# Tuning a minibinder against a Vigna Tubby domain protein

The target was a Tubby C-terminal domain-containing protein from Vigna.

Target sequence: MTAPVIDVSYCNTQTCTIRINTERGVAYDENRDFLFHIKKTLLSPHNRRVLYDKEKPIVSFYSKILKPQGRCKVFRGERNDPSQLLFSVKKVNNSSNIPDNTTLLNVFLANNNEEIENNFRVIIGGRKESCTVYAGEYISDNDILAHMRNNGDFDVTVYPNVDYAFIVALLMIVKDINCSTHSITQTAYKALKMLQLSLSSLASAKALVVSKK

Starting binder sequence: MSKKLQRIYDRLLERADRLDAEEDRLEAISDQYQAEFNKAAAEGDLKALRKLTKKIQATYNDAMRLRRKSDRLDPDAYEYQKALDKEEAEEAAS

Predicted structure:
Amino acid sequence: MTAPVIDVSYCNTQTCTIRINTERGVAYDENRDFLFHIKKTLLSPHNRRVLYDKEKPIVSFYSKILKPQGRCKVFRGERNDPSQLLFSVKKVNNSSNIPDNTTLLNVFLANNNEEIENNFRVIIGGRKESCTVYAGEYISDNDILAHMRNNGDFDVTVYPNVDYAFIVALLMIVKDINCSTHSITQTAYKALKMLQLSLSSLASAKALVVSKK
Amino acid sequence: MSKKLQRIYDRLLERADRLDAEEDRLEAISDQYQAEFNKAAAEGDLKALRKLTKKIQATYNDAMRLRRKSDRLDPDAYEYQKALDKEEAEEAAS
Repeated sequence: MTAPVIDVSYCNTQTCTIRINTERGVAYDENRDFLFHIKKTLLSPHNRRVLYDKEKPIVSFYSKILKPQGRCKVFRGERNDPSQLLFSVKKVNNSSNIPDNTTLLNVFLANNNEEIENNFRVIIGGRKESCTVYAGEYISDNDILAHMRNNGDFDVTVYPNVDYAFIVALLMIVKDINCSTHSITQTAYKALKMLQLSLSSLASAKALVVSKK
Repeated sequence: MSKKLQRIYDRLLERADRLDAEEDRLEAISDQYQAEFNKAAAEGDLKALRKLTKKIQATYNDAMRLRRKSDRLDPDAYEYQKALDKEEAEEAAS
């Protein structure tokens, strides 16, 4: 029985299914009701993401999992406040037990300062078509908390009493690993163009109003 | 040898982490400017929009400069990491 990572309100007594549209950054439950959206921060060198439950920001993180440190810290709220650390995710680089095609992530809760034993483990399948989240250090079918299949969207099964907001946050980090579209230069260029276009649009509209008066 | 190599690796990662922390600080400042930009846009305050665009661009450029400095450490960090992993494997095998 896992304790809630983000909040107890995200723990169901029954298995639930979540679909994540990774392109639009939205998550739905099995009734197609909206659960979360994930917003990317414009002009963020490390592509900061914020997970929202409606208008409430619940967690934020940078996409730093691909750096040599291979670590991504997840914080409560909208900003990466060190006092609000919830957990960290570390990519495992040198395990002799990793099949050549798979990616292994260790998850450490904030109160696990020593990081000797991971609280959770994530296995990304070699073709990036699946992902499984386990409790503890060992990979056992009895310890499965969630399973995802990548059918373009993420189809996610979350087992009873598992914090499904935590699972969604983990899978957005998995998306960063699976996707090469996090070019900082391209994202920055698009954001700057949008700011310039907004300024030009407002300048044109304001000039038109002035000329009529 | 591995003790010396471990110290060099640790210092390299510490330098990268300090650069990343400064980037985080600049990103928080940029977030505030972007919020002010959105408010100025809603009010139609063209002078403020021009000023904030410059601040956003400058802050981003500074953060990217630090990001590039940090990224330049990555090749060395990977080489030291690989060397340390090799030494660990050889000790486990003996």

Every structure and binding effect described here was predicted by computation, not measured.

## 1. p.Leu46Lys/p.Asp71Leu/p.Asp85Ala

In the starting binder, the initial reference for comparison, Leu46 lay against target Leu199 and Ala203, Asp71 formed a salt bridge with target Lys67, and Asp85 hydrogen-bonded to target Asn94. Replacing all three was predicted to impair binding. The variant could not be placed reliably, leaving the responsible substitution unclear.

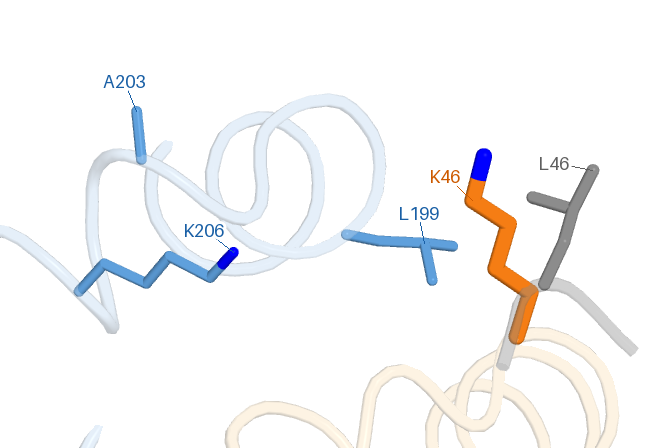
Binder p.Leu46Lys, with the old side chain in gray, the new one in orange, and target Leu199, Ala203 and Lys206 in blue. Each close-up shows one of several predicted models, with close polar atoms joined by dashes; a bond that most other predictions lack is treated as absent in the text.

## 2. p.Phe37Pro

Phe37, in the binder's first helix, rested on Leu195 and Ser198 of a target helix. Proline impaired predicted binding and left the pose uncertain. It probably both removed aromatic packing and disturbed the helix, since proline cannot donate a backbone hydrogen bond.

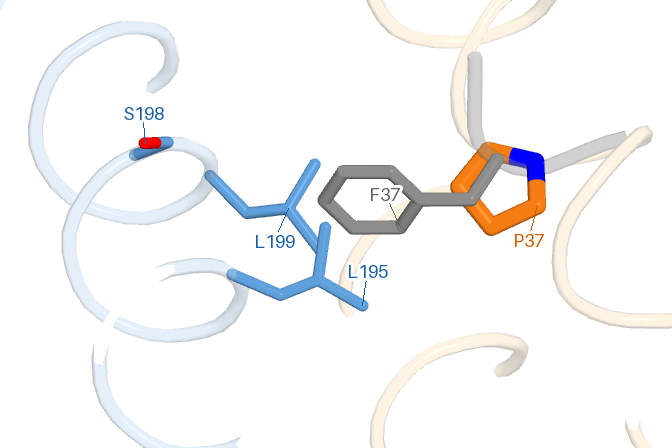
Binder p.Phe37Pro beside target Leu195, Ser198 and Leu199.

## 3. p.Ile56Val/p.Gln57Asn/p.Asp74Arg

Along the binder's second helix, Ile56 touched target Leu195, Gln57 touched target Leu192, and Asp74 met target Lys67 and Pro68. This variant was predicted to impair binding, and no dependable pose emerged. Shorter side chains or a charge reversal beside lysine could have been responsible.

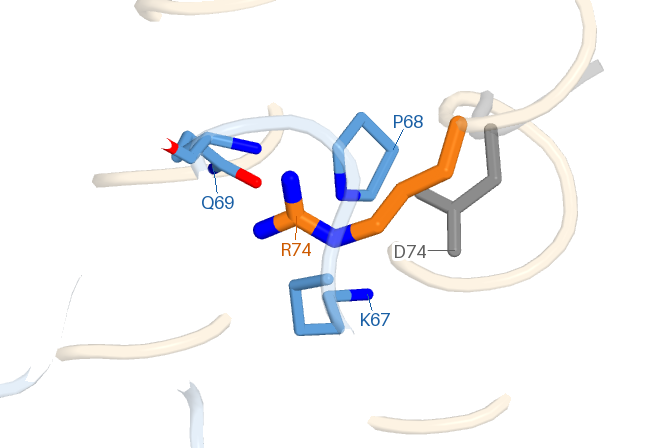
Binder p.Asp74Arg, overlaid on the reference pose, near target Lys67, Pro68 and Gln69.

## 4. p.Asp31Trp/p.Arg50Ile

Binder Asp31 formed salt bridges with target Arg48 and Arg79, while binder Arg50 leaned on target Leu199. Modelled binding was impaired, with the pose unresolved. Exchanging an acid for a bulky ring between arginines may have been costly, though it was not tested alone.

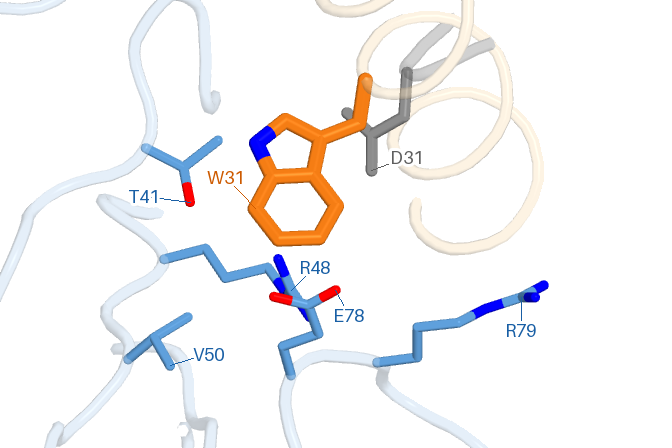
Binder p.Asp31Trp among target Thr41, Arg48, Val50, Glu78 and Arg79.

## 5. p.Glu27Asp/p.Gln34Phe/p.Pro75Ala

Binder Glu27 contacted target Ser44, Arg48 and Tyr62. Binder Gln34 only grazed target Leu42 and Leu43, and binder Pro75 had no consistent partner. Together, the substitutions were predicted to improve binding, and the variant became the reference.

Asp27 kept the hydrogen bond to target Ser44, Phe34 nestled against target Leu42, Leu43 and Leu195, and Ala75 brushed target Pro68. The pose shifted, pairing binder Asp17 with target Arg71 and Lys73 while binder Ser70 and Asp74 lost their bonds to target Lys67. An aromatic ring among leucines plausibly helped, but its share could not be separated.

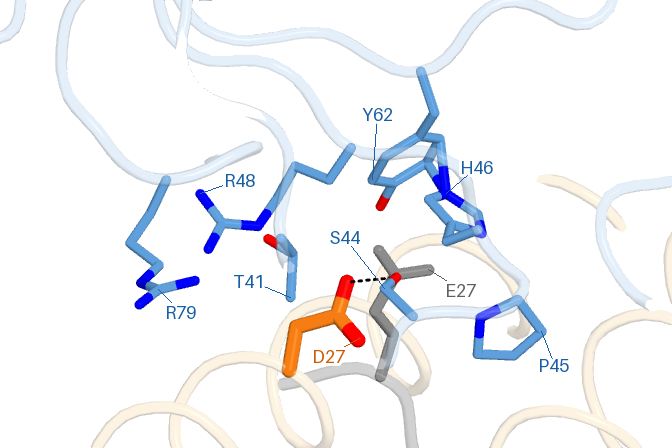
Binder p.Glu27Asp with nearby target residues, including Ser44, Arg48 and Tyr62.

## 6. p.Asp24Leu/p.Asp45Ser/p.Ser70Arg

Binder Asp24 now bridged target Arg48 and Arg79, the binder's loop residue Asp45 skimmed target Lys206, and binder Ser70 hydrogen-bonded to target Lys64. The combination was predicted to impair binding severely and gave no reliable pose. Repulsion between the new Arg70 and target Lys64 was one possible cause.

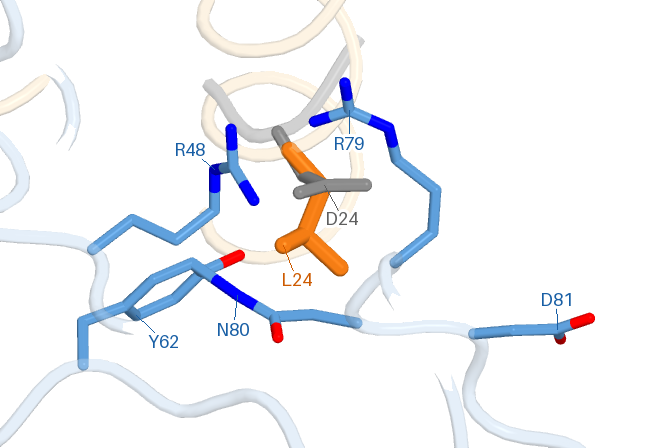
Binder p.Asp24Leu, overlaid on the reference pose, near target Arg48, Tyr62, Arg79 and Asn80.

## 7. p.Ala28Phe/p.Leu46Ser

Binder Ala28 touched target Arg79, and binder Leu46 sat against target Ala203 and Lys206. Predicted binding improved greatly, making this variant the reference.

Phe28 spread across target Arg48, Glu78 and Arg79, whereas Ser46 made no lasting contact. Binder Glu23 gained contacts with target Pro45 and His46, although binder Asp31 lost its bridge to target Arg79. Aromatic rings pack well against arginine, so Phe28 seemed the likelier contributor, but neither substitution was isolated.

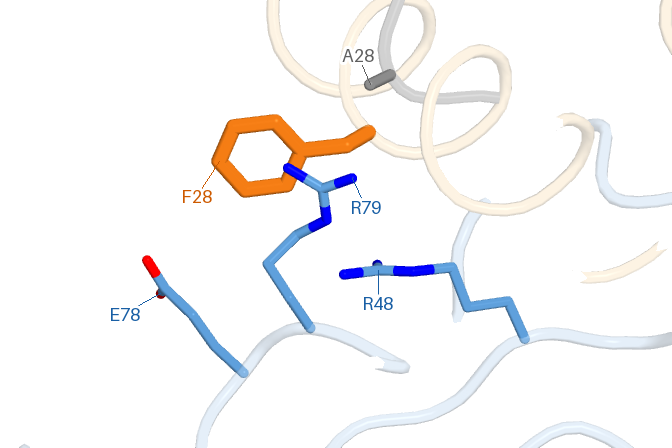
Binder p.Ala28Phe beside target Arg48, Glu78 and Arg79.

## 8. p.Asp24Leu/p.Phe28Leu

Binder Asp24 and Phe28 both engaged target Arg48 and Arg79. Placing leucine at both positions left predicted binding essentially unchanged, and the reference stayed.

Leu24 lay against target Arg48, Tyr62 and Asn80, while Leu28 reached only target Arg79. New packing may have offset the lost salt bridges. This also suggested that Leu24 alone did not explain variant 6.

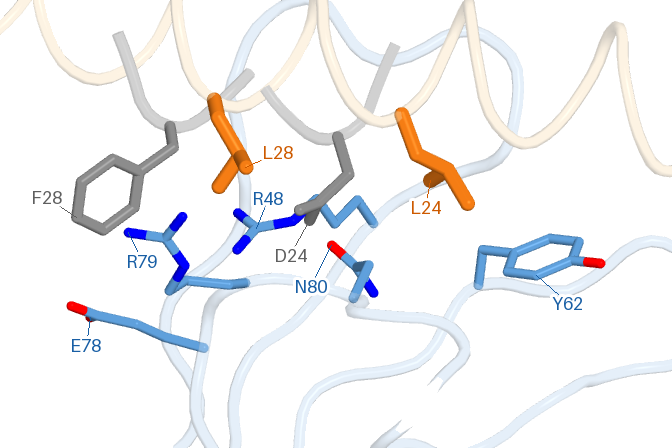
Binder p.Asp24Leu/p.Phe28Leu with target Arg48, Tyr62, Glu78, Arg79 and Asn80.

## 9. p.Arg67Tyr

Binder Arg67 rested on target Pro45 and His46 and hydrogen-bonded to that proline's backbone, close to the positive charge of target Lys67. Tyrosine was predicted to improve binding and was carried forward into the reference.

Tyr67 kept the packing on both residues, added target Lys67 and Ile184, and hydrogen-bonded to the lysine. The gain probably came from replacing charge repulsion with a neutral ring that suited this partly hydrophobic, partly polar site.

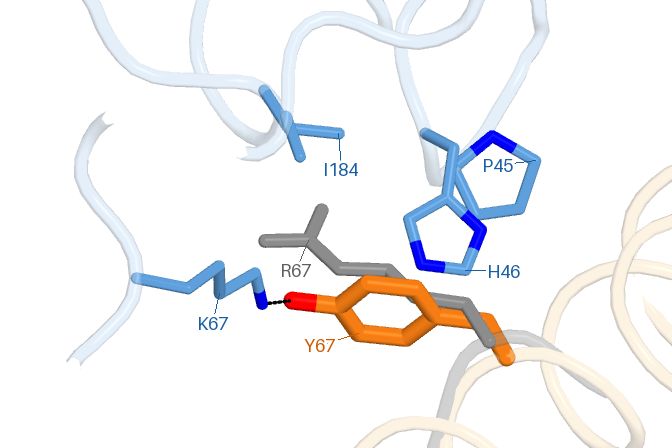
Binder p.Arg67Tyr among target Pro45, His46, Lys67 and Ile184.

## 10. p.Glu23Val

Binder Glu23 touched target Pro45 and Tyr62 and hydrogen-bonded to both the backbone and side chain of target His46. Valine impaired computed binding. It still touched target Pro45 and His46, but its short, nonpolar side chain could not supply those hydrogen bonds, which likely explained the loss.

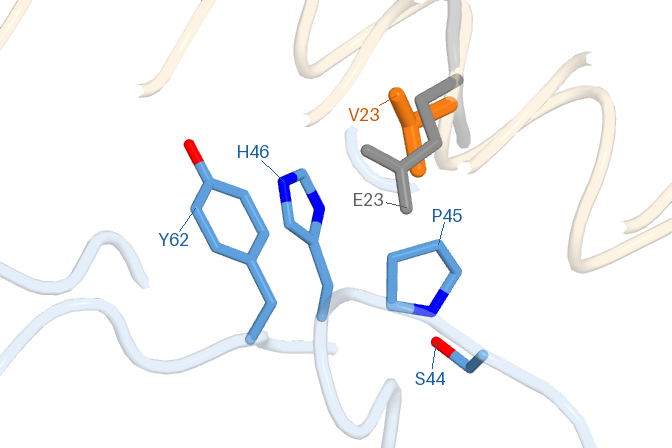
Binder p.Glu23Val beside target Ser44, Pro45, His46 and Tyr62.

## 11. p.Glu23Asp/p.Ser46Arg/p.Asp71Leu

Binder Glu23 bonded to target His46, Ser46 by now hydrogen-bonded to target Lys206, and Asp71 paired with target Lys67. Changing all three was predicted to impair binding sharply, and no trustworthy pose remained. A shortened acid, a positive charge near lysine and a deleted salt bridge could each have contributed.

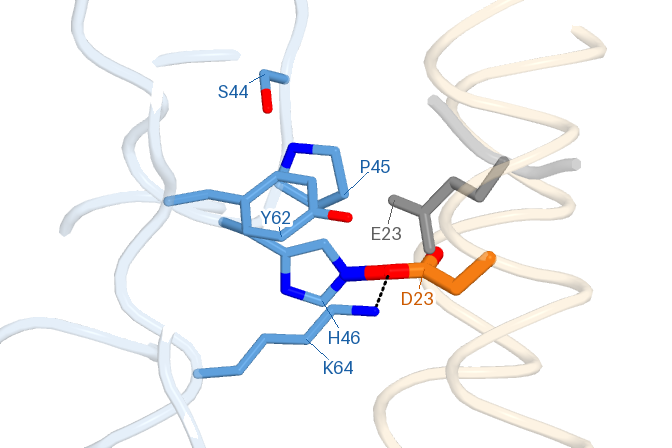
Binder p.Glu23Asp near target Ser44, Pro45, His46, Tyr62 and Lys64.

## 12. p.Asp27Glu/p.Phe28Ala

Binder Asp27 hydrogen-bonded to target Ser44 and Tyr62, while Phe28 covered target Arg48, Glu78 and Arg79. Restoring both starting residues impaired predicted binding.

Glu27 kept the bond to target Ser44 and formed a salt bridge with target Arg48, but lost target Tyr62. Ala28 touched only target Arg79. Reduced coverage of the arginines and a poorer fit for the longer acid were both plausible reasons.

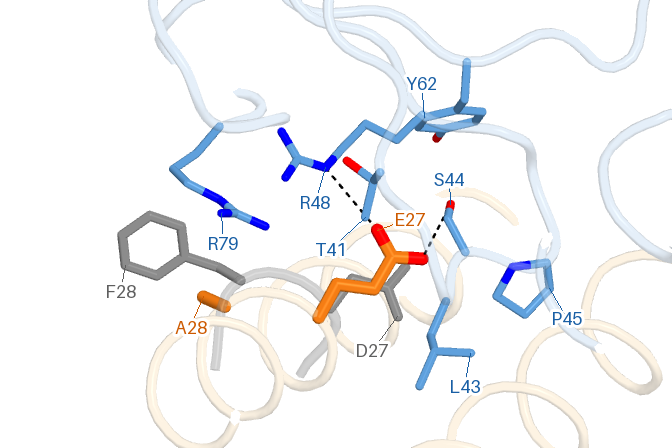
Binder p.Asp27Glu/p.Phe28Ala with target residues including Ser44, Arg48, Tyr62 and Arg79.

## 13. p.Asp27Glu/p.Tyr67Arg

This variant again replaced binder Asp27, partner of target Ser44 and Tyr62, along with binder Tyr67, which spanned target Pro45, His46, Lys67 and Ile184. The pair was predicted to impair binding.

Glu27 retained both hydrogen bonds, while Arg67 lost target Ile184 and again faced the like charge of target Lys67. Given variant 9, arginine was the likelier cause.

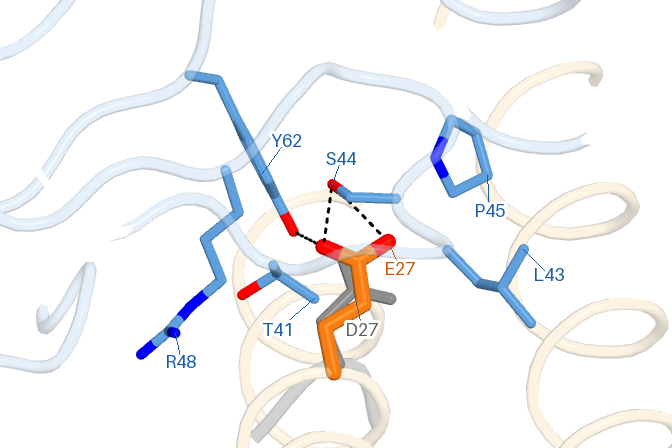
Binder p.Asp27Glu near target residues including Thr41, Ser44, Arg48 and Tyr62.

## 14. p.Tyr9Gln/p.Leu13Gly/p.Tyr67His

Binder Tyr9 hydrogen-bonded to target Gln69, Leu13 lay on target Arg71, and Tyr67 reached from target Pro45 to Ile184. Modelled binding was impaired by the substitutions.

Neither Gln9 nor Gly13 held a steady contact. His67 touched target Pro45, His46 and Lys64 but lost Lys67 and Ile184. The smaller residues probably covered too little surface, and glycine may also have loosened the helix.

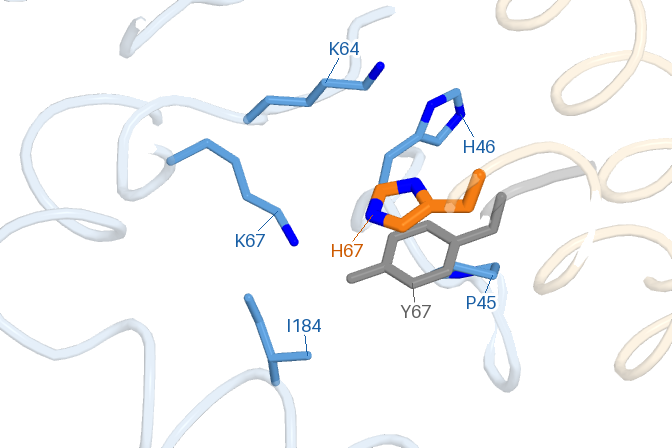
Binder p.Tyr67His among target Pro45, His46, Lys64, Lys67 and Ile184.

## 15. p.Asp24Tyr/p.Asp27Thr/p.Asp74Gln

Binder Asp24 paired with target Arg48 and Arg79, Asp27 bonded to target Ser44 and Tyr62, and Asp74 paired with target Lys64 and Arg71. The variant was predicted to impair binding greatly, and its placement was uncertain. Removing three acids opposite a basic surface likely weakened the attraction, though tyrosine's bulk could also have interfered.

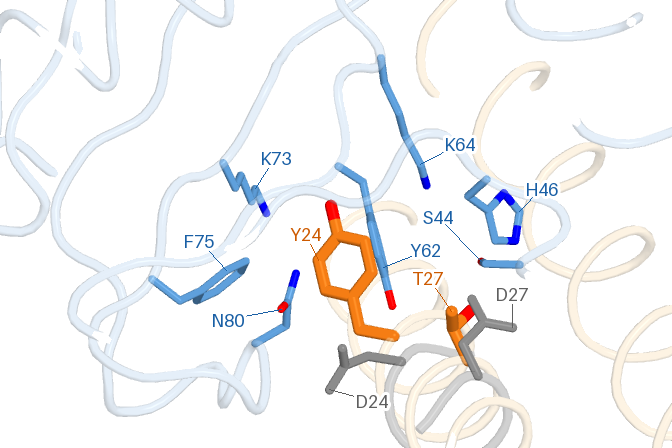
Binder p.Asp24Tyr/p.Asp27Thr with target residues including Ser44, His46, Tyr62 and Asn80.

## The resulting design

Variant 9 was the best overall, carrying p.Glu27Asp/p.Ala28Phe/p.Gln34Phe/p.Leu46Ser/p.Arg67Tyr/p.Pro75Ala. It was predicted to bind far better than the start, with a confidently modelled interface.

Final binder sequence: MSKKLQRIYDRLLERADRLDAEEDRLDFISDQYFAEFNKAAAEGDSKALRKLTKKIQATYNDAMRLYRKSDRLDADAYEYQKALDKEEAEEAAS

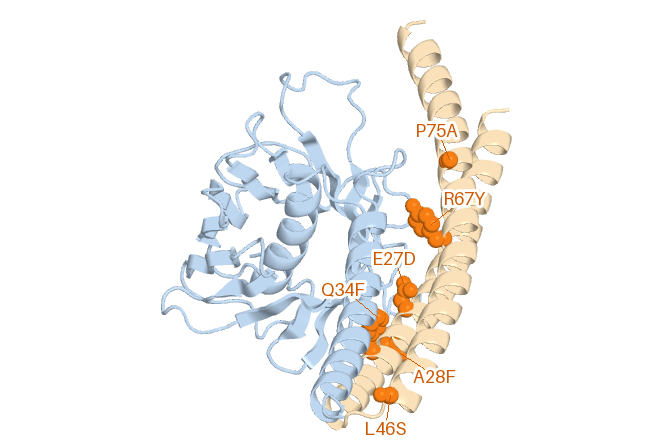
The final complex, with the target in pale blue, the binder in pale orange, and side chains that differ from the start as orange spheres.

## What the predictions favored

The clearest preferences came from single substitutions in the binder: tyrosine over arginine at 67, beside target Lys67 and Ile184; glutamate over valine at 23, for hydrogen bonds to target His46; and phenylalanine over proline at 37, against target Leu195.

Combined substitutions pointed less firmly to binder Phe34 among the target's leucines, a short acid at 27 near target Ser44 and Tyr62, and a large hydrophobic side chain at 28 over target Arg79. Binder Leu49, Ile56 and Tyr60 supplied further hydrophobic packing. Binder aspartates at 17, 20, 24, 31, 71 and 74 matched the target's lysines and arginines, although leucines at 24 and 28 together were tolerated.

Overall, the predictions favored an acidic binder face with well-placed aromatic rings. They argued against proline within a contact helix, positive charges beside target lysines, and shrinking or neutralizing several contact residues at once.